# Mutating a minibinder against ZapA

The target is cell division protein ZapA from Bacillaceae.

Target sequence: MSGQDKTRATVDIYGQPYKIVGTESTSHIRLVASIVDDKMREISKKNPYLDINKLAVLTAVNIVNEYVKLKEEYEMLEKKLHQKEE

Starting binder sequence: SPMMRRVMDLLRRLFASDEEADEKESGEERRRRRRRAMRLMLEIFREEFDYVSRIPSPRARRFLSSALSIAYGIFEMASGNGNGEIVVENN

Co-folded model of the target and the binder:
Amino acid sequence: MSGQDKTRATVDIYGQPYKIVGTESTSHIRLVASIVDDKMREISKKNPYLDINKLAVLTAVNIVNEYVKLKEEYEMLEKKLHQKEE
Amino acid sequence: SPMMRRVMDLLRRLFASDEEADEKESGEERRRRRRRAMRLMLEIFREEFDYVSRIPSPRARRFLSSALSIAYGIFEMASGNGNGEIVVENN
Repeated sequence: MSGQDKTRATVDIYGQPYKIVGTESTSHIRLVASIVDDKMREISKKNPYLDINKLAVLTAVNIVNEYVKLKEEYEMLEKKLHQKEE
Repeated sequence: SPMMRRVMDLLRRLFASDEEADEKESGEERRRRRRRAMRLMLEIFREEFDYVSRIPSPRARRFLSSALSIAYGIFEMASGNGNGEIVVENN
């Protein structure tokens, strides 16, 4: 068995190269990276004096916040579907 | 949100004490504090990865899992604990 159970991809996020390693496809990894890049550029326009590390952290915080909102919406919909099926 | 509150509390540990570190904290103590904060951050994200792994929609599961992995990787690199790689896994 070769050691190819993981995918490696180099992506650009806000002009910086990142090596991403994981079990997802390269095309999926690049899609997610492009979404993050778009968000960082949006936040950078609102916060032009942040250094790159703080900008990245703020972007990650925004992504986590959106994740929490979607998780809560998914949980509400799942409960409604369960109630209808019974 | 409990997750967001926990994340923000850990971020305060990672960054807010930079002013205090000049007076009370050695560089080694700062690195230890940051490593512990990131270990706790990992536990928060592991809980969320576990939840996401049970989402039946493959597209939603893959997107949310990847976003979580990238967010965690960014936090890890900003703390100084990373090796320049972001790990994206399903769990």

All structures and outcomes here are computed predictions, and none has been tested experimentally.

## S1V

With S1V, at the binder's N-terminus, computed binding goes down. Ser1 only grazes target Val68, and the valine variant cannot be placed reliably on the target. So slight a contact does not explain the loss. The starting sequence remains the working design.

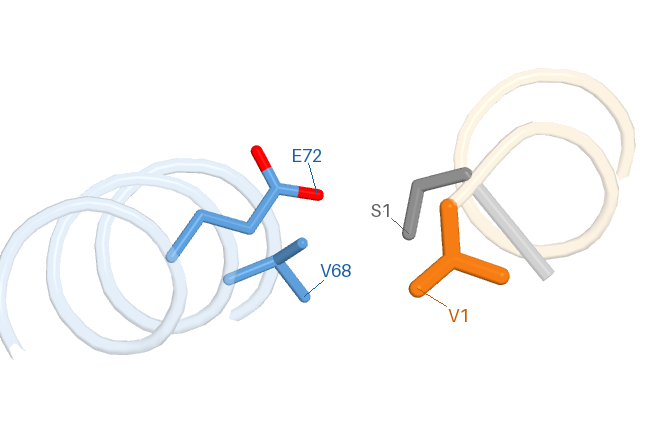
S1V near target Val68 and Glu72, with the old side chain gray, the new one orange and target residues blue. Dashes in these pictures mark polar contacts in a single prediction; the description keeps to bonds found in a majority of the models.

## R62T/N90R

R62T in helix 3 and N90R in the C-terminal tail leave computed binding about level. Arg62 forms a salt bridge with target Glu24, whereas threonine hydrogen-bonds to it and also touches target His28. Position 90 loses its faint contact with target Thr23 and Glu24. One polar interaction may substitute for the other at position 62, but neither mutation is kept.

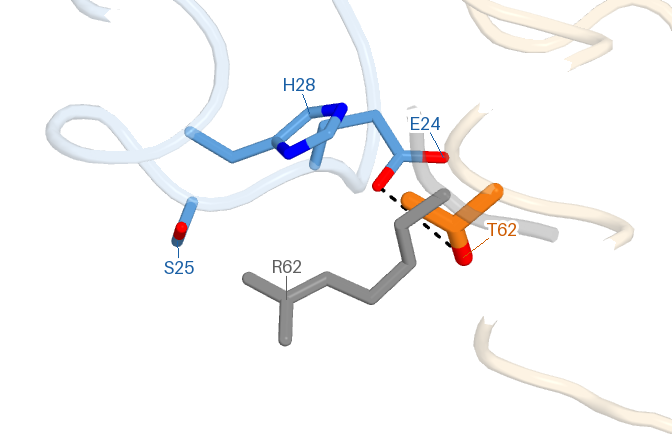
R62T beside target Glu24, Ser25 and His28.

## M77Q

M77Q, in helix 3, is expected to enhance affinity. Methionine and glutamine both lie against target Tyr18, so the contacts alone do not explain the gain. Glutamine has a similar reach but ends in an amide, which may suit a partly exposed site beside a tyrosine. This variant becomes the working design.

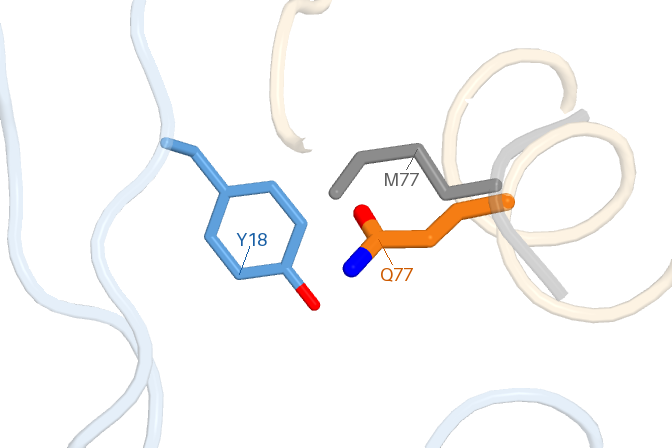
M77Q next to target Tyr18.

## E85R/N91S

Computed binding goes down sharply with E85R, in the loop before the binder's strand, and N91S, at its C-terminus. Glu85 rests against target Lys19, while arginine merely brushes Lys19 and Val21. Residue 91 has no lasting contact in either form. A positive charge near target Lys19 and Arg8 is a plausible cause, though the mutations are not separated. Both are dropped.

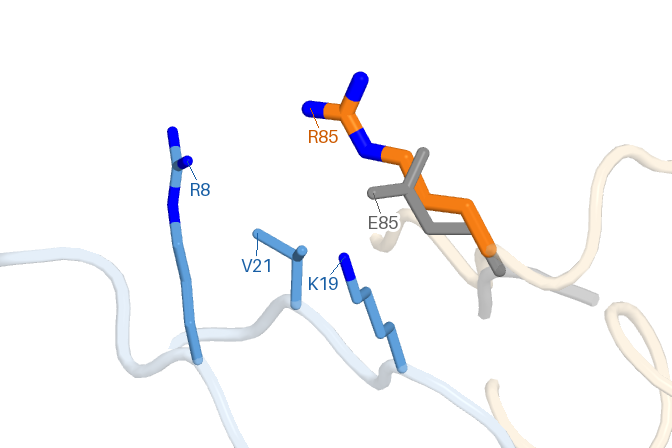
E85R with target Arg8, Lys19 and Val21.

## F75L

F75L, in helix 3, makes little difference to computed binding. Phe75 covers target Val57, Ala60, Val61 and Val64, and leucine reaches only Val57 and Ala60. The aromatic ring therefore seems dispensable on this hydrophobic patch. The working design keeps Phe75.

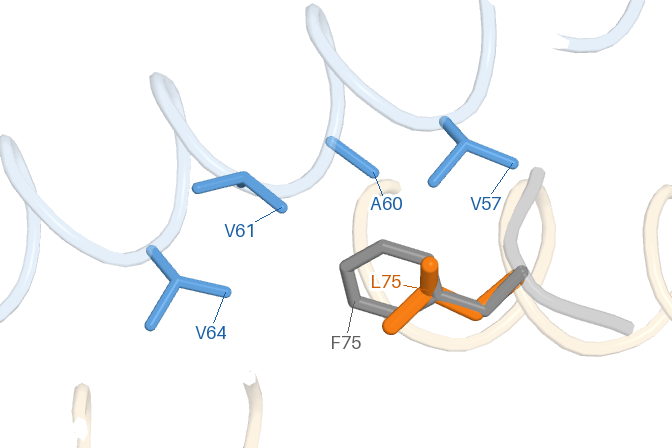
F75L against target Val57, Ala60, Val61 and Val64.

## I74V/G84A

Together, I74V in helix 3 and G84A in the following loop are expected to reduce affinity greatly, and no dependable complex emerges. Ile74 sits against target Ala56 and Ala60, while Gly84 hardly meets target Lys19. Valine could leave a gap over the small alanines, or losing glycine could strain the loop. The pair is discarded.

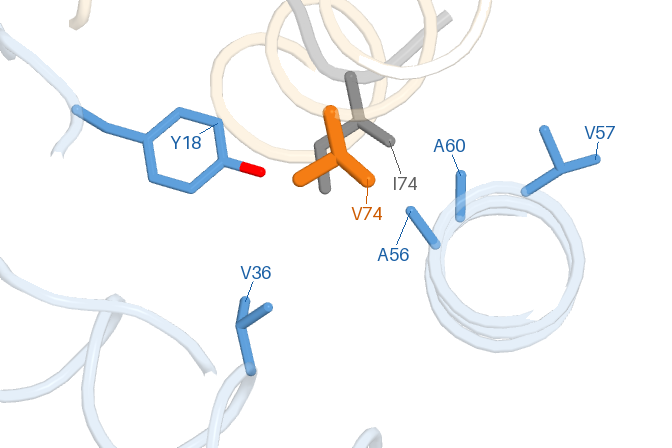
I74V among target Tyr18, Val36, Ala56, Val57 and Ala60.

## R62E/L68R

With R62E/L68R, both in helix 3, computed binding goes down steeply and the binder's placement becomes uncertain. Arg62 contacts target Glu24, and Leu68 contacts target Tyr67. The variant would put like charges together at the first site and a charge into hydrophobic packing at the second. Either could be responsible, and neither is retained.

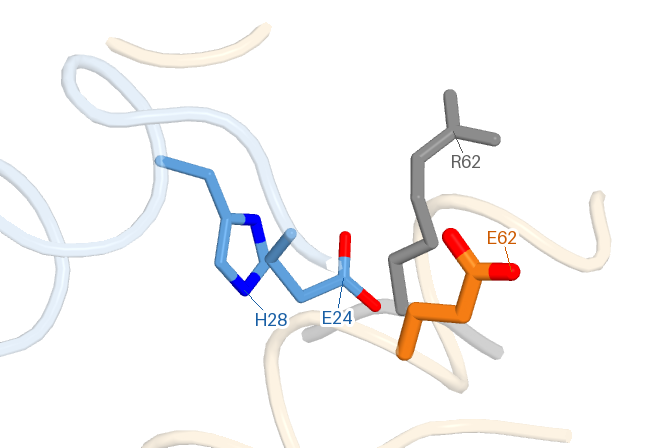
R62E near target Glu24 and His28.

## I74Y/N91A

I74Y in helix 3, paired with N91A at the C-terminus, is expected to reduce affinity severely and gives no trustworthy pose. Asn91 has no stable target contact to lose, so suspicion falls on the bulky tyrosine crowding target Ala56 and Ala60. Both smaller and larger replacements for Ile74 fare poorly, suggesting a close fit, although each comes with a second mutation. The working design is unchanged.

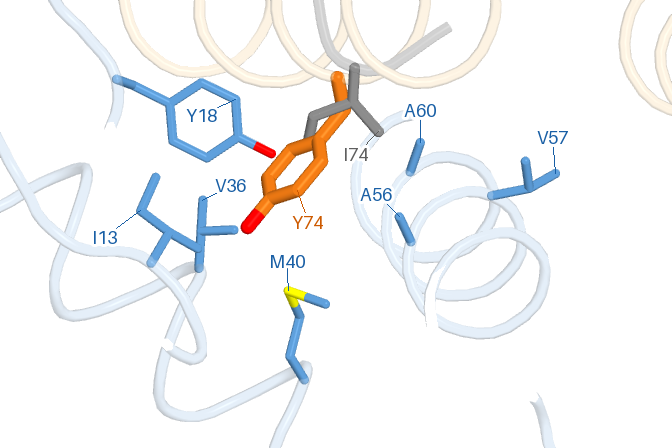
I74Y surrounded by target Ile13, Tyr18, Val36, Met40, Ala56, Val57 and Ala60.

## Q77L/V87I

Computed binding goes down for Q77L in helix 3 combined with V87I in the strand. Leucine still meets target Tyr18, and residue 87 still only skims target Val21. The result fits a preference for polar glutamine over methionine or leucine at position 77, but V87I may contribute. Gln77 and Val87 stay.

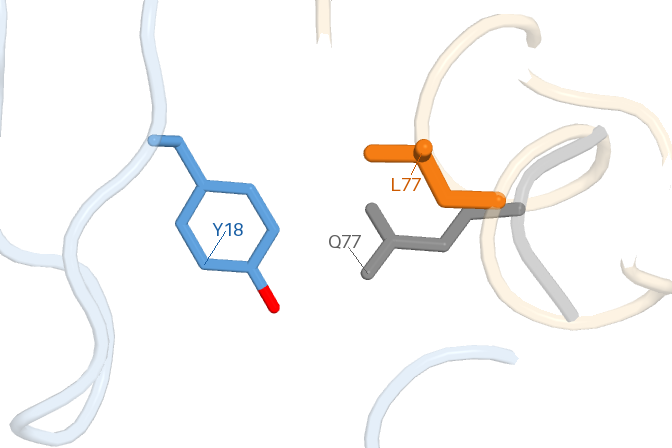
Q77L alongside target Tyr18.

## F75L/E85L

Combining F75L in helix 3 with E85L in the loop is expected to reduce affinity. Leu75 again touches only target Val57 and Ala60, while Leu85 keeps target Lys19 and adds Val21. Because F75L alone is about neutral, E85L is the likelier cause. Extra hydrophobic contact apparently cannot replace a negative charge beside the lysine, and the variant is set aside.

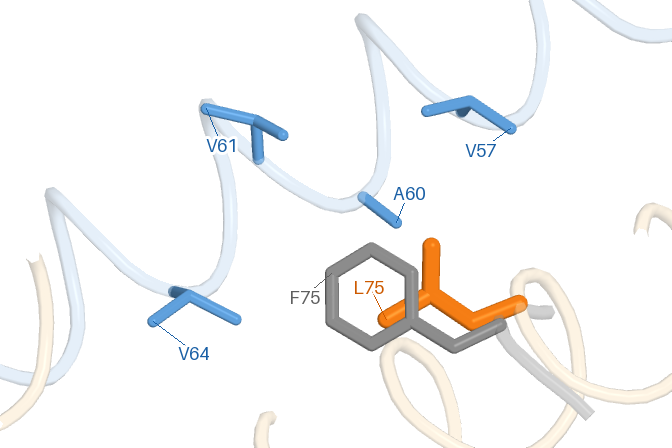
F75L facing target Val57, Ala60, Val61 and Val64.

## F75A/E76L

With the neighboring helix 3 mutations F75A/E76L, computed binding goes up substantially. The binder shifts on the target: Phe75's contacts with target Val57, Ala60, Val61 and Val64 give way to one between Ala75 and target Asn53. Position 76 has no persistent target contact before or after.

Helix 1 resettles as well. Binder Val7 and Leu11 gain target Val61, and Leu14 gains target Lys54, while Met3 and Met4 leave target Val64 and Met3 leaves target Tyr67. Removing the ring may let the helices seat better, and leucine may stabilize helix 3, but neither mutation is tested alone. This variant is the new working design.

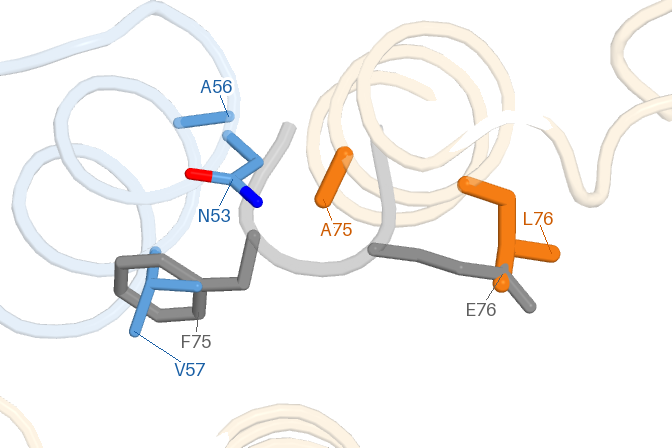
F75A/E76L near target Asn53, Ala56 and Val57, with the old binder superimposed on the new pose.

## E48K

E48K, in helix 2, is expected to reduce affinity. Like glutamate, lysine lies across target Val61 and Val64, and it adds a hydrogen bond to target Asn65. These contacts do not account for the decline, although the charge reversal might disturb the arginine-rich binder itself. Glu48 is retained.

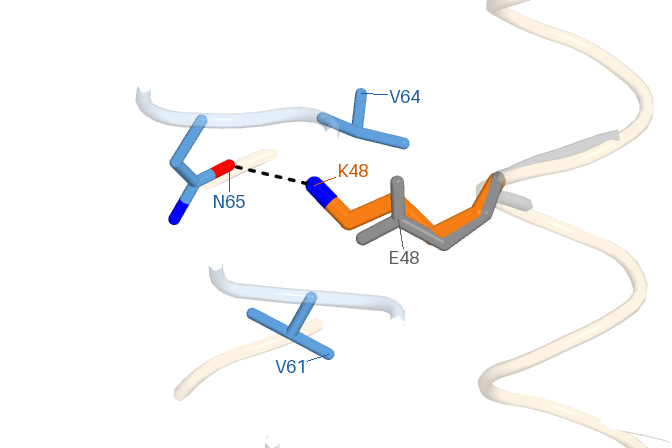
E48K by target Val61, Val64 and Asn65.

## F63M/L68Q

Computed binding goes down heavily with F63M/L68Q, both in helix 3, and no reliable arrangement is found. In the working design, Phe63 covers target Val32 and Ile35, and Leu68 covers target Ala60 and Val64. Losing a broad ring and introducing a polar amide could each weaken this nonpolar packing. Both mutations are dropped.

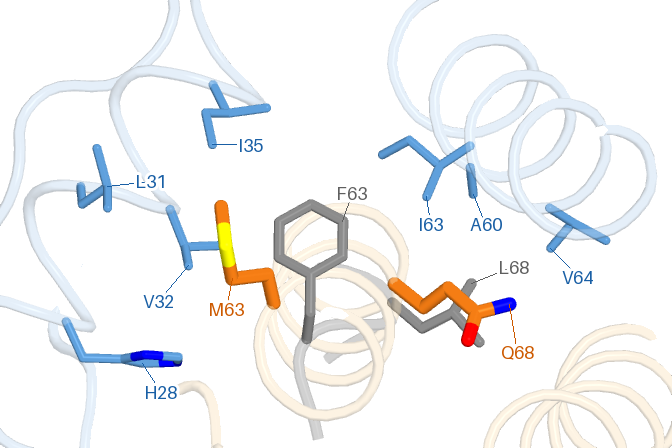
F63M/L68Q with target residues including Val32, Ile35, Ala60 and Val64.

## I44T

The single helix 2 mutation I44T is expected to reduce affinity considerably. Threonine still touches target Val57, but binder Met4, Phe15 and Tyr51 lose their respective contacts with target Asn65, Lys54 and Tyr67. Such scattered losses suggest that the larger, nonpolar isoleucine helps seat helices 1 and 2 together. Ile44 stays.

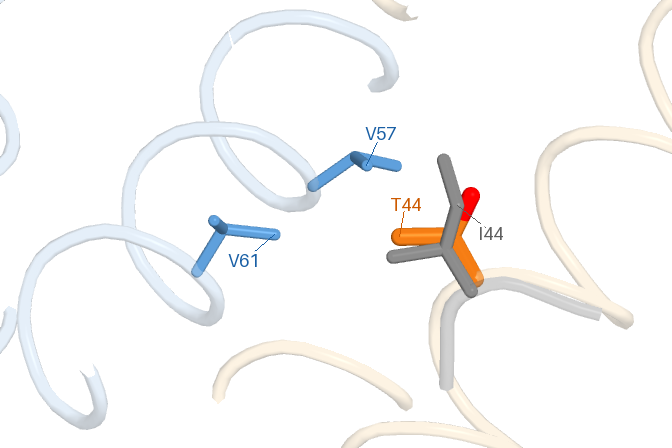
I44T near target Val57 and Val61.

## S66Y/V88T

For S66Y in helix 3 with V88T in the strand, computed binding goes down markedly, leaving the pose in doubt. Ser66 hydrogen-bonds to target His28 and nestles against Val32, where tyrosine may not fit. Val88 rests on target Ile20, and its backbone pairs with target Val21 and Thr23. Threonine could keep that pairing but would make the side-chain contact more polar. Neither is carried forward.

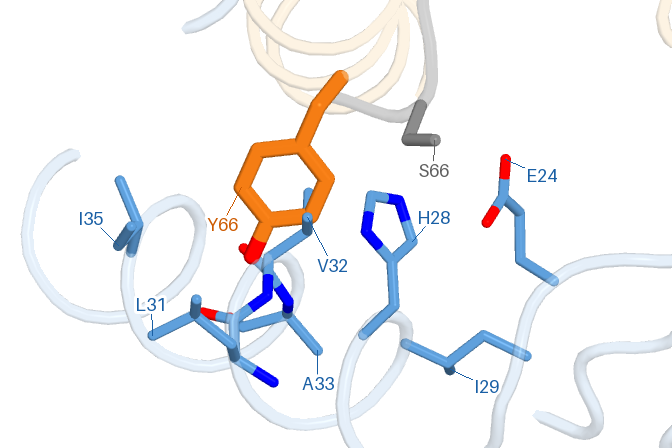
S66Y near target His28, Val32 and their neighbors, with the variant superimposed on the earlier design's pose.

## F45H/L64K

F45H in helix 2 plus L64K in helix 3 is expected to reduce affinity drastically, with no convincing complex predicted. Phe45 contacts target Val57 and Ala60, and Leu64 contacts target Ile63 and Tyr67. Both mutations put polar groups on a hydrophobic face, where shedding water is probably costly. The working design stands.

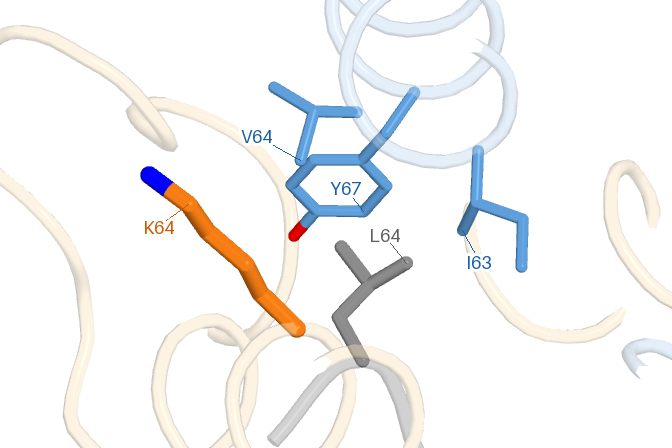
L64K next to target Ile63, Val64 and Tyr67.

## F45L/E85Q

With F45L in helix 2 and E85Q in the loop, computed binding goes down a long way. Leu45 keeps target Val57 but loses Ala60. Gln85 touches target Val21 in place of Glu85's salt bridge to target Arg8, and binder Ala78 loses target Ile52. Reduced packing and lost charge may both matter, and the pair is not adopted.

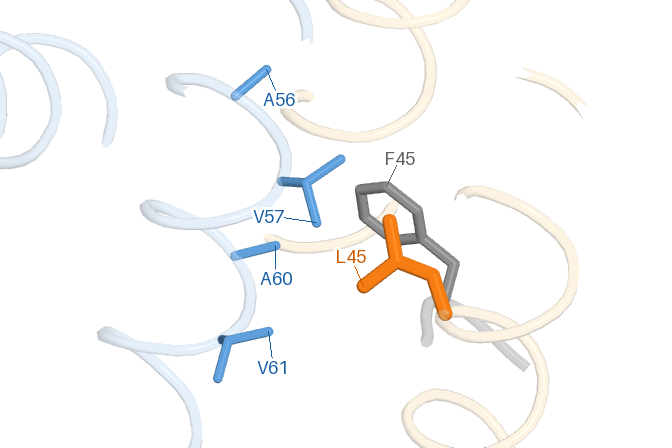
F45L with target Ala56, Val57, Ala60 and Val61.

## The design carrying F75A/E76L/M77Q

The best design overall carries F75A/E76L/M77Q. Its computed binding goes up greatly relative to the start, and its interface is predicted with confidence.

Final binder sequence: SPMMRRVMDLLRRLFASDEEADEKESGEERRRRRRRAMRLMLEIFREEFDYVSRIPSPRARRFLSSALSIAYGIALQASGNGNGEIVVENN

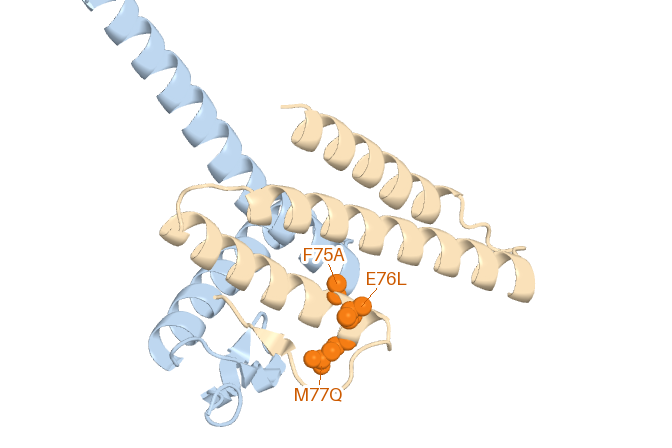
The final complex, with the target pale blue, the binder pale orange and the side chains changed from the start as orange spheres.

## What ZapA wants from a binder

The predictions favor nonpolar side chains along the target helix bearing Val57, Ala60, Val61, Ile63, Val64 and Tyr67. Binder Ile44, Phe45, Leu64 and Leu68 supply these, while binder Phe63 and Ile70 cover the patch around target Val32. Binder Ile74 appears well sized for the space among target Ile13, Tyr18, Met40 and Ala56. Alanine at binder position 75, together with Leu76, is preferred to the original pair, even though it touches fewer target residues.

Around this core, the predictions favor binder Gln77 beside target Tyr18, a small Ser66 at target His28, and Glu85 near target Arg8 and Lys19. Arginine or threonine at binder position 62 can engage target Glu24. Binder Ile86 and Val88 pair through their backbones with the target stretch from Lys19 to Thr23.

The changes to avoid are polar groups in the hydrophobic core, resizing at binder positions 66 and 74, loss of the negative charge at 85, and lysine at 48. Most of these warnings rest on paired mutations, so the evidence is most direct for keeping Ile44, Glu48 and Gln77.